# Designing a minibinder for the Xcc1710-like domain-containing protein

The target is the Xcc1710-like domain-containing protein from Gammaproteobacteria bacterium SG8_31.

Target sequence: MTLDQPSNVNLITAVSPGEIRVGERVIRTSVIIGTRDIIPDWPVASMQRIDETDIAPVLELEPEILLLGSGRQLVFPRQEIYGQVLGRNVGLEVMDTAAACRTFNILAAEGRRVAAALILD

Starting binder: MKKSREIFERFEVKTESGKTFTAPLSPDSLNYDEDEDEDEENYKGTFPIFDNGKIRKYDVKLV

Here is the predicted structure of the unmutated complex.
Amino acid sequence: MTLDQPSNVNLITAVSPGEIRVGERVIRTSVIIGTRDIIPDWPVASMQRIDETDIAPVLELEPEILLLGSGRQLVFPRQEIYGQVLGRNVGLEVMDTAAACRTFNILAAEGRRVAAALILD
Amino acid sequence: MKKSREIFERFEVKTESGKTFTAPLSPDSLNYDEDEDEDEENYKGTFPIFDNGKIRKYDVKLV
């Protein structure tokens, strides 16, 4: 661990279908991971059913960038979700959950304010 | 039916500005056939990031 990165930053250490490891924590439900927050039991099981109320708690973390992980397969959300996030001047990148985990680590370790909203389907 | 598990390992990462940090990255996602940075005298690879429809690359090496 280099000394020029933010301390106490969440970093993902493993991902597989149905499971994400952050440090020593094992997470088996959809989850929101910010650089210093973990909000477990995110009640979203699929991108097809995601709603603006599901996104609101992610935006409360005030991220610069939101990574939206759609599960095992890449699925894009409805246009209303894009409007909600971009309208708050938050960058939005949509990808499958494994890709989101990989991307989160680089951005978080780089010192960016990133949040990952990760579907485990 | 594969159960794809990615175990992240520690890599040193260099940004375009020369900043260096360590991050857990998936070795399975590294691009080893790129020649974007041949000035590293040891092992090197690149880690692609999907950014708004574009791929950005970070130079990385296993710690």
């Amino acid at each position: 661990m280099t000394l020029d990165q933010p301390s106490n930053v969440n970093l993902i250490t493993a991902v597989s279908p149905g499971e994400i490891r952050v440090g020593e924590r094992v997470i088996r439900t959809s989850v929101i991971i910010g650089t210093r927050d973990i909000i477990p039991d995110w009640p979203v099981a699929s991108m097809q059913r995601i709603d603006e109320t599901d996104i609101a708690p992610v935006l409360e973390l005030e991220p610069e960038i939101l990574l939206l992980g759609s599960g095992r397969q890449l699925v894009f959300p409805r246009q209303e979700i894009y409007g909600q996030v971009l309208g708050r001047n938050v960058g939005l990148e949509v990808m499958d959950t494994a890709a989101a985990c990989r991307t989160f680590n680089i951005l978080a370790a780089e010192g960016r304010r990133v949040a990952a909203a990760l579907i485990l389907d | 039916m594969k159960k794809s598990r990615e175990i992240f390992e520690r890599f040193e990462v260099k940004t375009e500005s020369g900043k260096t940090f360590t991050a857990p990255l998936s070795p399975d996602s590294l691009n080893y056939d790129e020649d974007e940075d041949e000035d590293e005298e040891n092992y090197k690879g690149t880690f692609p990031i999907f950014d708004n429809g574009k791929i950005r690359k970070y130079d990385v090496k296993l710690v």

All structures and outcomes here come from computation, with nothing measured in an assay.

## Step 1: E6Y/F21Y

Problem: Against the starting binder, our first reference, is E6Y/F21Y a help, a hindrance, or neither?

Solution: A large predicted hindrance. In the reference, binder loop residue E6 forms a salt bridge with target R102, while F21, on binder strand 2, rests against target A109 and E110. The variant cannot be placed reliably, and neither mutation can be blamed alone.

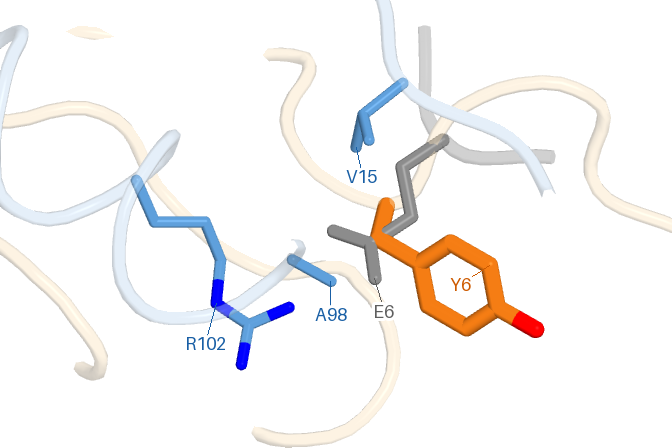
E6Y overlaid on the reference pose, with the old side chain gray, the new one orange, and target V15, A98 and R102 blue. These views use one predicted model apiece and draw its polar contacts as dashes; the text follows the consensus of the predictions, so the two can differ.

## Step 2: V13R

Problem: If only variants that improve binding are worth making, does V13R qualify?

Solution: It doesn't; predicted binding falls sharply. V13, on binder strand 1, has no consistent target contact, so lost contacts do not explain why the arginine variant finds no convincing pose.

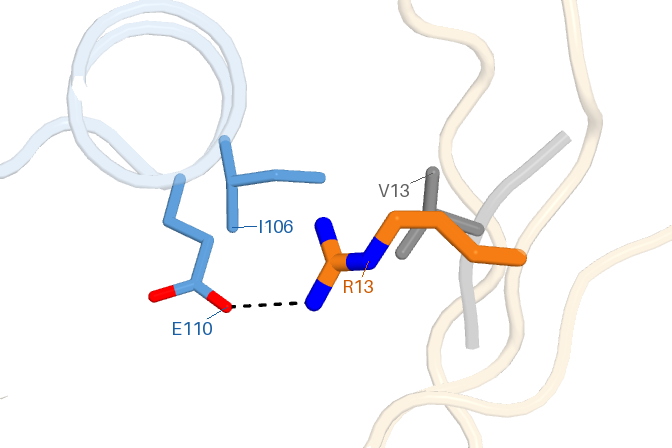
V13R, shown with target I106 and E110.

## Step 3: S26Q

Problem: Does S26Q show enhanced affinity over the reference?

Solution: No, predicted affinity is diminished. Binder loop residue S26 lies against target R102, and with glutamine the binder's placement becomes uncertain. The longer side chain may fit poorly here.

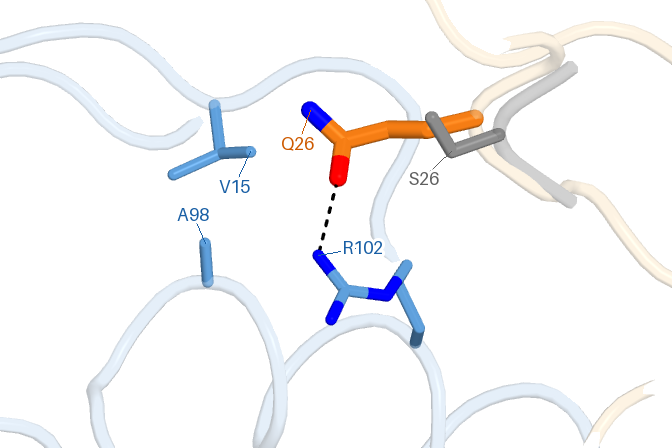
S26Q, shown with target V15, A98 and R102.

## Step 4: F47Y

Problem: How does F47Y rate as a change to binding?

Solution: Beneficial, by prediction, and it becomes the reference. On binder strand 3, either ring touches target R102 and I106, while binder N52 loses its backbone hydrogen bond to target E93. Tyrosine adds a hydroxyl, but these contacts do not explain the gain.

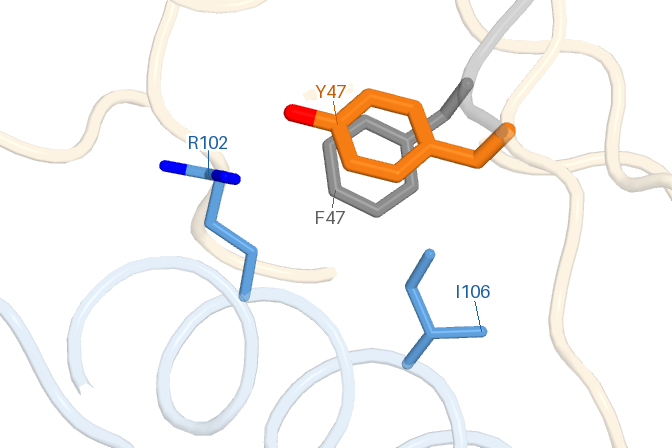
F47Y, shown with target R102 and I106.

## Step 5: I49W

Problem: Does I49W raise, lower, or preserve binding?

Solution: It greatly lowers predicted binding. I49, on binder strand 3, nestles against target T103, I106 and L107. Tryptophan yields no dependable pose, perhaps because its double ring is too bulky.

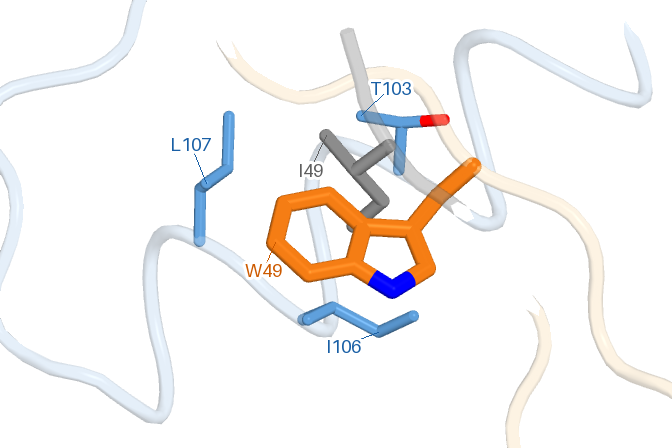
I49W, shown with target T103, I106 and L107.

## Step 6: L25F

Problem: What is the verdict on L25F: help, hindrance, or neither?

Solution: A large predicted help, and it joins F47Y in the reference. On binder strand 2, leucine touches target I106, whereas phenylalanine also reaches R102. The broader ring may cover this helix better, although binder Y47 loses contact with target R102 and binder R56 loses a salt bridge to target E110.

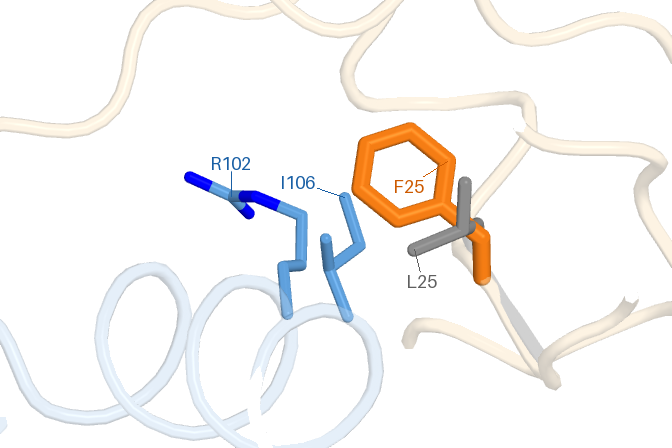
L25F, shown with target R102 and I106.

## Step 7: E6Y

Problem: Does E6Y alone qualify as an improvement?

Solution: It doesn't; predicted binding is flat, so the binder keeps E6. Tyrosine retains the backbone hydrogen bond to target V15 and trades the R102 salt bridge for contact with A98. Binder S26 and S29 also lose touch with target R102. This tolerance casts suspicion on F21Y in step 1, though the reference has since changed.

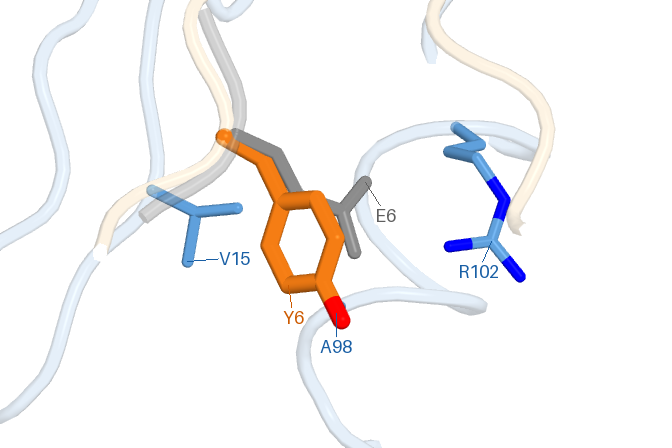
E6Y, shown with target V15, A98 and R102.

## Step 8: S4E

Problem: Is affinity enhanced by S4E?

Solution: No, predicted affinity is comparable, and the reference stands. Either residue in this binder loop only grazes target V15, S16 and P17, so the added charge seems to find no partner.

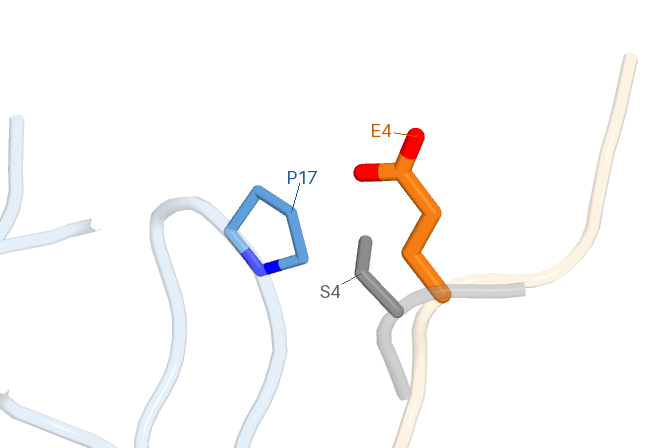
S4E, shown with target P17.

## Step 9: F25L/S26Q

Problem: How would you rate F25L/S26Q?

Solution: Very harmful, by prediction. Binder L25 still touches target R102 and I106, and binder Q26 adds a hydrogen bond to that arginine. Other contacts shift, with binder E6 losing its salt bridge to target R102. Steps 3 and 6 suggest that both mutations contribute, despite the extra bond.

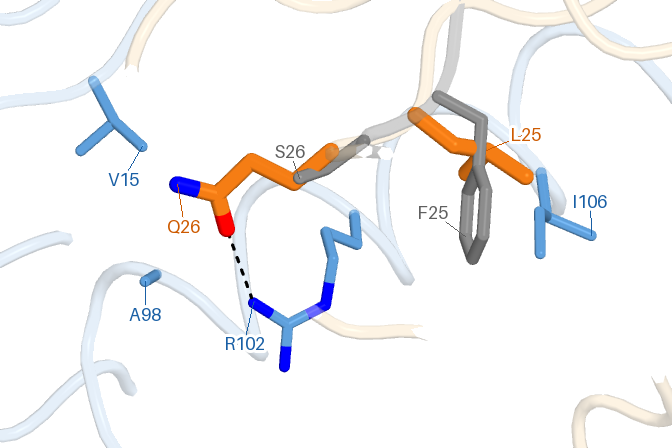
F25L/S26Q, shown with target V15, A98, R102 and I106.

## Step 10: A23M/I49M

Problem: Is binding raised, lowered, or preserved by A23M/I49M?

Solution: Predicted binding is much lower. A23, on binder strand 2, skims target N105 and A109, while binder I49 sits against target T103, I106 and L107. The variant has no reliable placement. Either longer side chain might crowd the helix, but their effects cannot be separated.

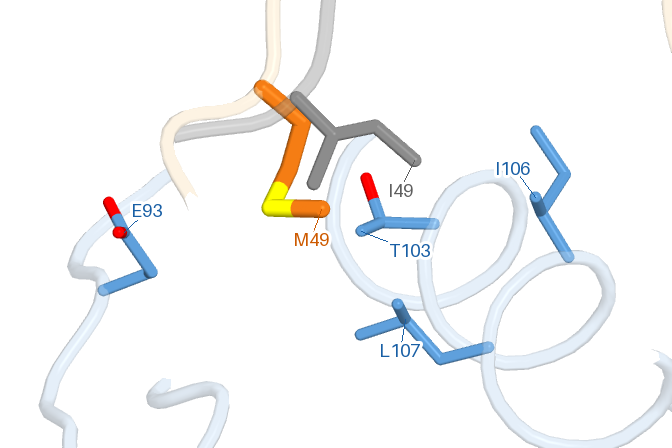
I49M, shown with target E93, T103, I106 and L107.

## Step 11: K19R

Problem: Is K19R a help, a hindrance, or neither?

Solution: Neither, in the prediction, so K19 stays on binder strand 2. Both positively charged residues donate a hydrogen bond to the backbone of target E110.

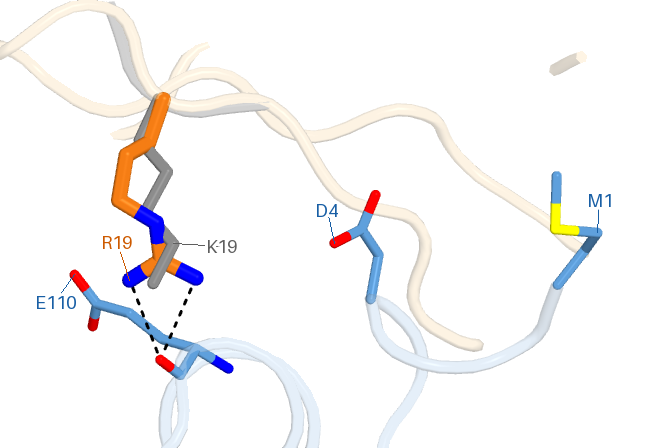
K19R, shown with target M1, D4 and E110.

## Step 12: F25Y

Problem: With a budget only for improved binders, does F25Y qualify?

Solution: It doesn't; computed binding drops steeply. Binder F25 covers target R102 and I106, but tyrosine leaves the pose unresolved. Its hydroxyl may lack room or a polar partner, in contrast to the same substitution at binder position 47.

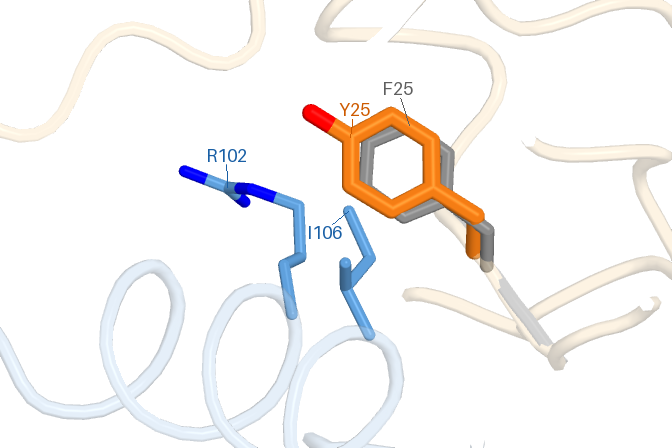
F25Y, shown with target R102 and I106.

## Step 13: P24V

Problem: Does P24V enhance affinity over the reference?

Solution: No, expected affinity is greatly diminished. P24, on binder strand 2, contacts target L11 and N105, and its backbone hydrogen-bonds to the latter. Valine gives no trustworthy pose, suggesting that proline's rigid ring holds this segment in shape.

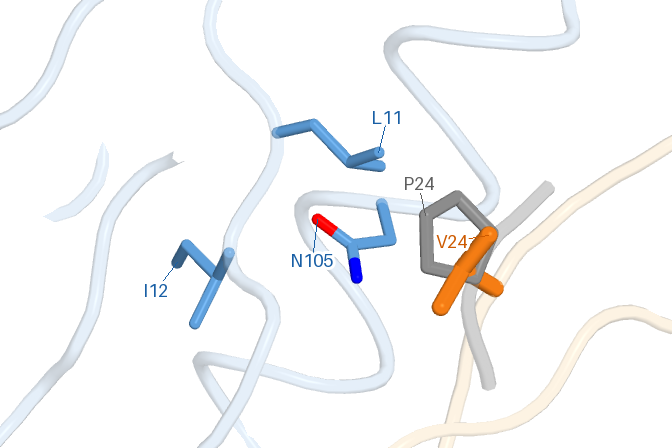
P24V, shown with target L11, I12 and N105.

## Step 14: F21H

Problem: What rating does F21H earn?

Solution: Harmful, by prediction. Binder F21 touches target I106, A109 and E110, and histidine keeps only the last two. Binder K19 also loses its hydrogen bond, though contacts form elsewhere. The smaller, more polar ring probably suits this partly hydrophobic patch less well.

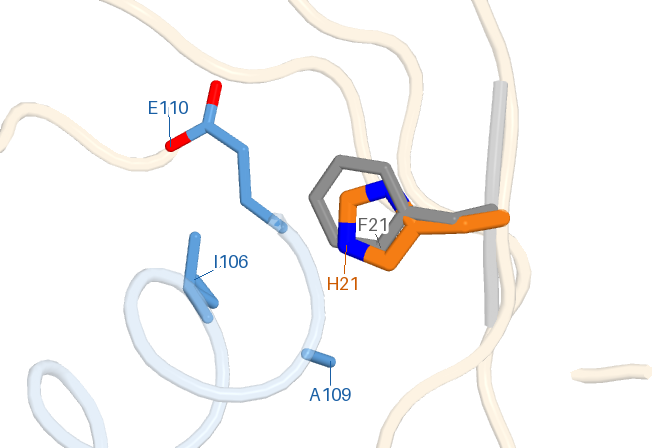
F21H, shown with target I106, A109 and E110.

## Step 15: K19H

Problem: Does K19H raise, lower, or preserve binding?

Solution: It preserves modelled binding, and the reference is unchanged. Histidine gives up the hydrogen bond to target E110 and makes no lasting contact, so that bond appears dispensable.

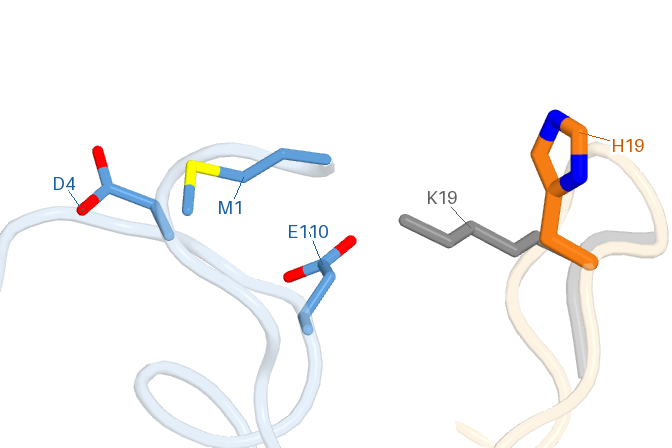
K19H, shown with target M1, D4 and E110.

## Step 16: Y47I/I49Y

Problem: Does Y47I/I49Y help, hinder, or do neither?

Solution: It severely hinders predicted binding. In the current reference, binder Y47 hydrogen-bonds to target T103 and touches both T103 and I106; isoleucine keeps only I106. Tyrosine at binder position 49 loses the hold on target T103, I106 and L107, and binder D51 loses its salt bridge to target R112. Side-chain shape may matter at both sites, but neither mutation is tested alone.

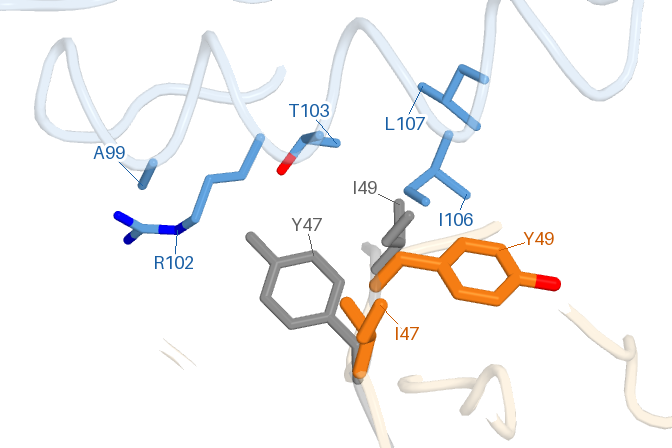
Y47I/I49Y, shown with target T103, I106 and L107.

## Step 17: P24S

Problem: Does P24S qualify as a gain in binding?

Solution: It doesn't; predicted binding plunges. Proline's fit against target L11 and N105 gives way to an uncertain pose. Since polar serine and nonpolar valine both fare badly, proline's geometry is probably what counts.

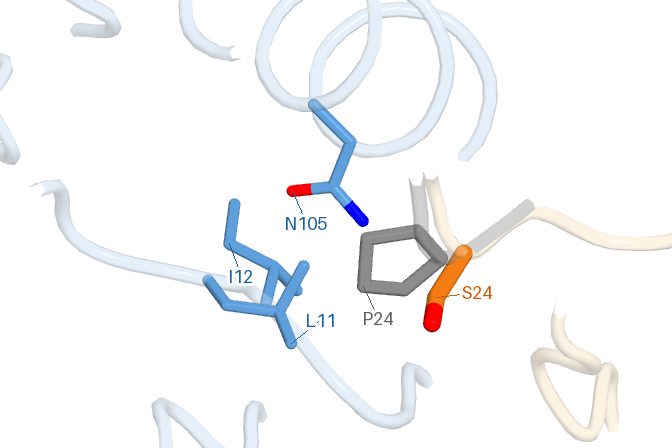
P24S, shown with target L11, I12 and N105.

## Step 18: R5M/F50N

Problem: Does R5M/F50N show enhanced affinity?

Solution: Yes, predicted affinity is enhanced, and both mutations enter the reference. Binder loop residue R5 touches target S16 but sits near the like charge of target R21; neutral methionine contacts target A14, S16, E19 and R21. On binder strand 3, N50 keeps phenylalanine's contact with target E93 and adds a hydrogen bond. Less repulsion, broader packing or the new bond could each contribute.

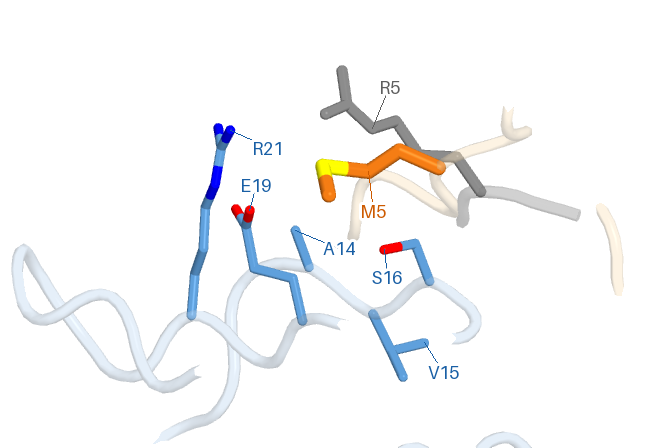
R5M, shown with target A14, S16, E19 and R21.

## The design with R5M/L25F/F47Y/F50N

The best design overall is predicted to bind far better than the start.

Final sequence: MKKSMEIFERFEVKTESGKTFTAPFSPDSLNYDEDEDEDEENYKGTYPINDNGKIRKYDVKLV

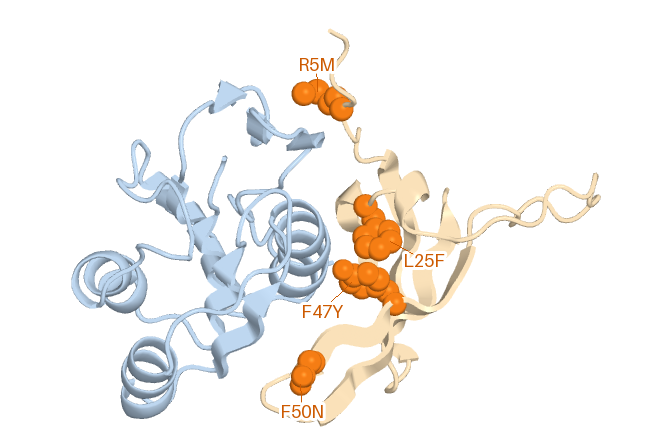
The whole final complex, with the target pale blue, the binder pale orange and the mutated side chains as orange spheres.

## What this target wants

The predictions favor close coverage of the target helix from R102 to E110. On the binder, that means phenylalanine at 21 and 25, proline at 24, a small serine at 26, tyrosine at 47 and isoleucine at 49. Binder F8 and Y58 also contact this helix, though neither is varied, and the backbones of binder E6 and F8 pair with target V15 and T13.

Around that core, the predictions favor neutral M5 and polar N50 on the binder, tested only together. Binder positions 4, 6 and 19 tolerate the single mutations tried, without gain.

The predictions argue against replacing binder P24, and against tryptophan at 49, tyrosine at 25, histidine at 21, glutamine at 26 or arginine at 13.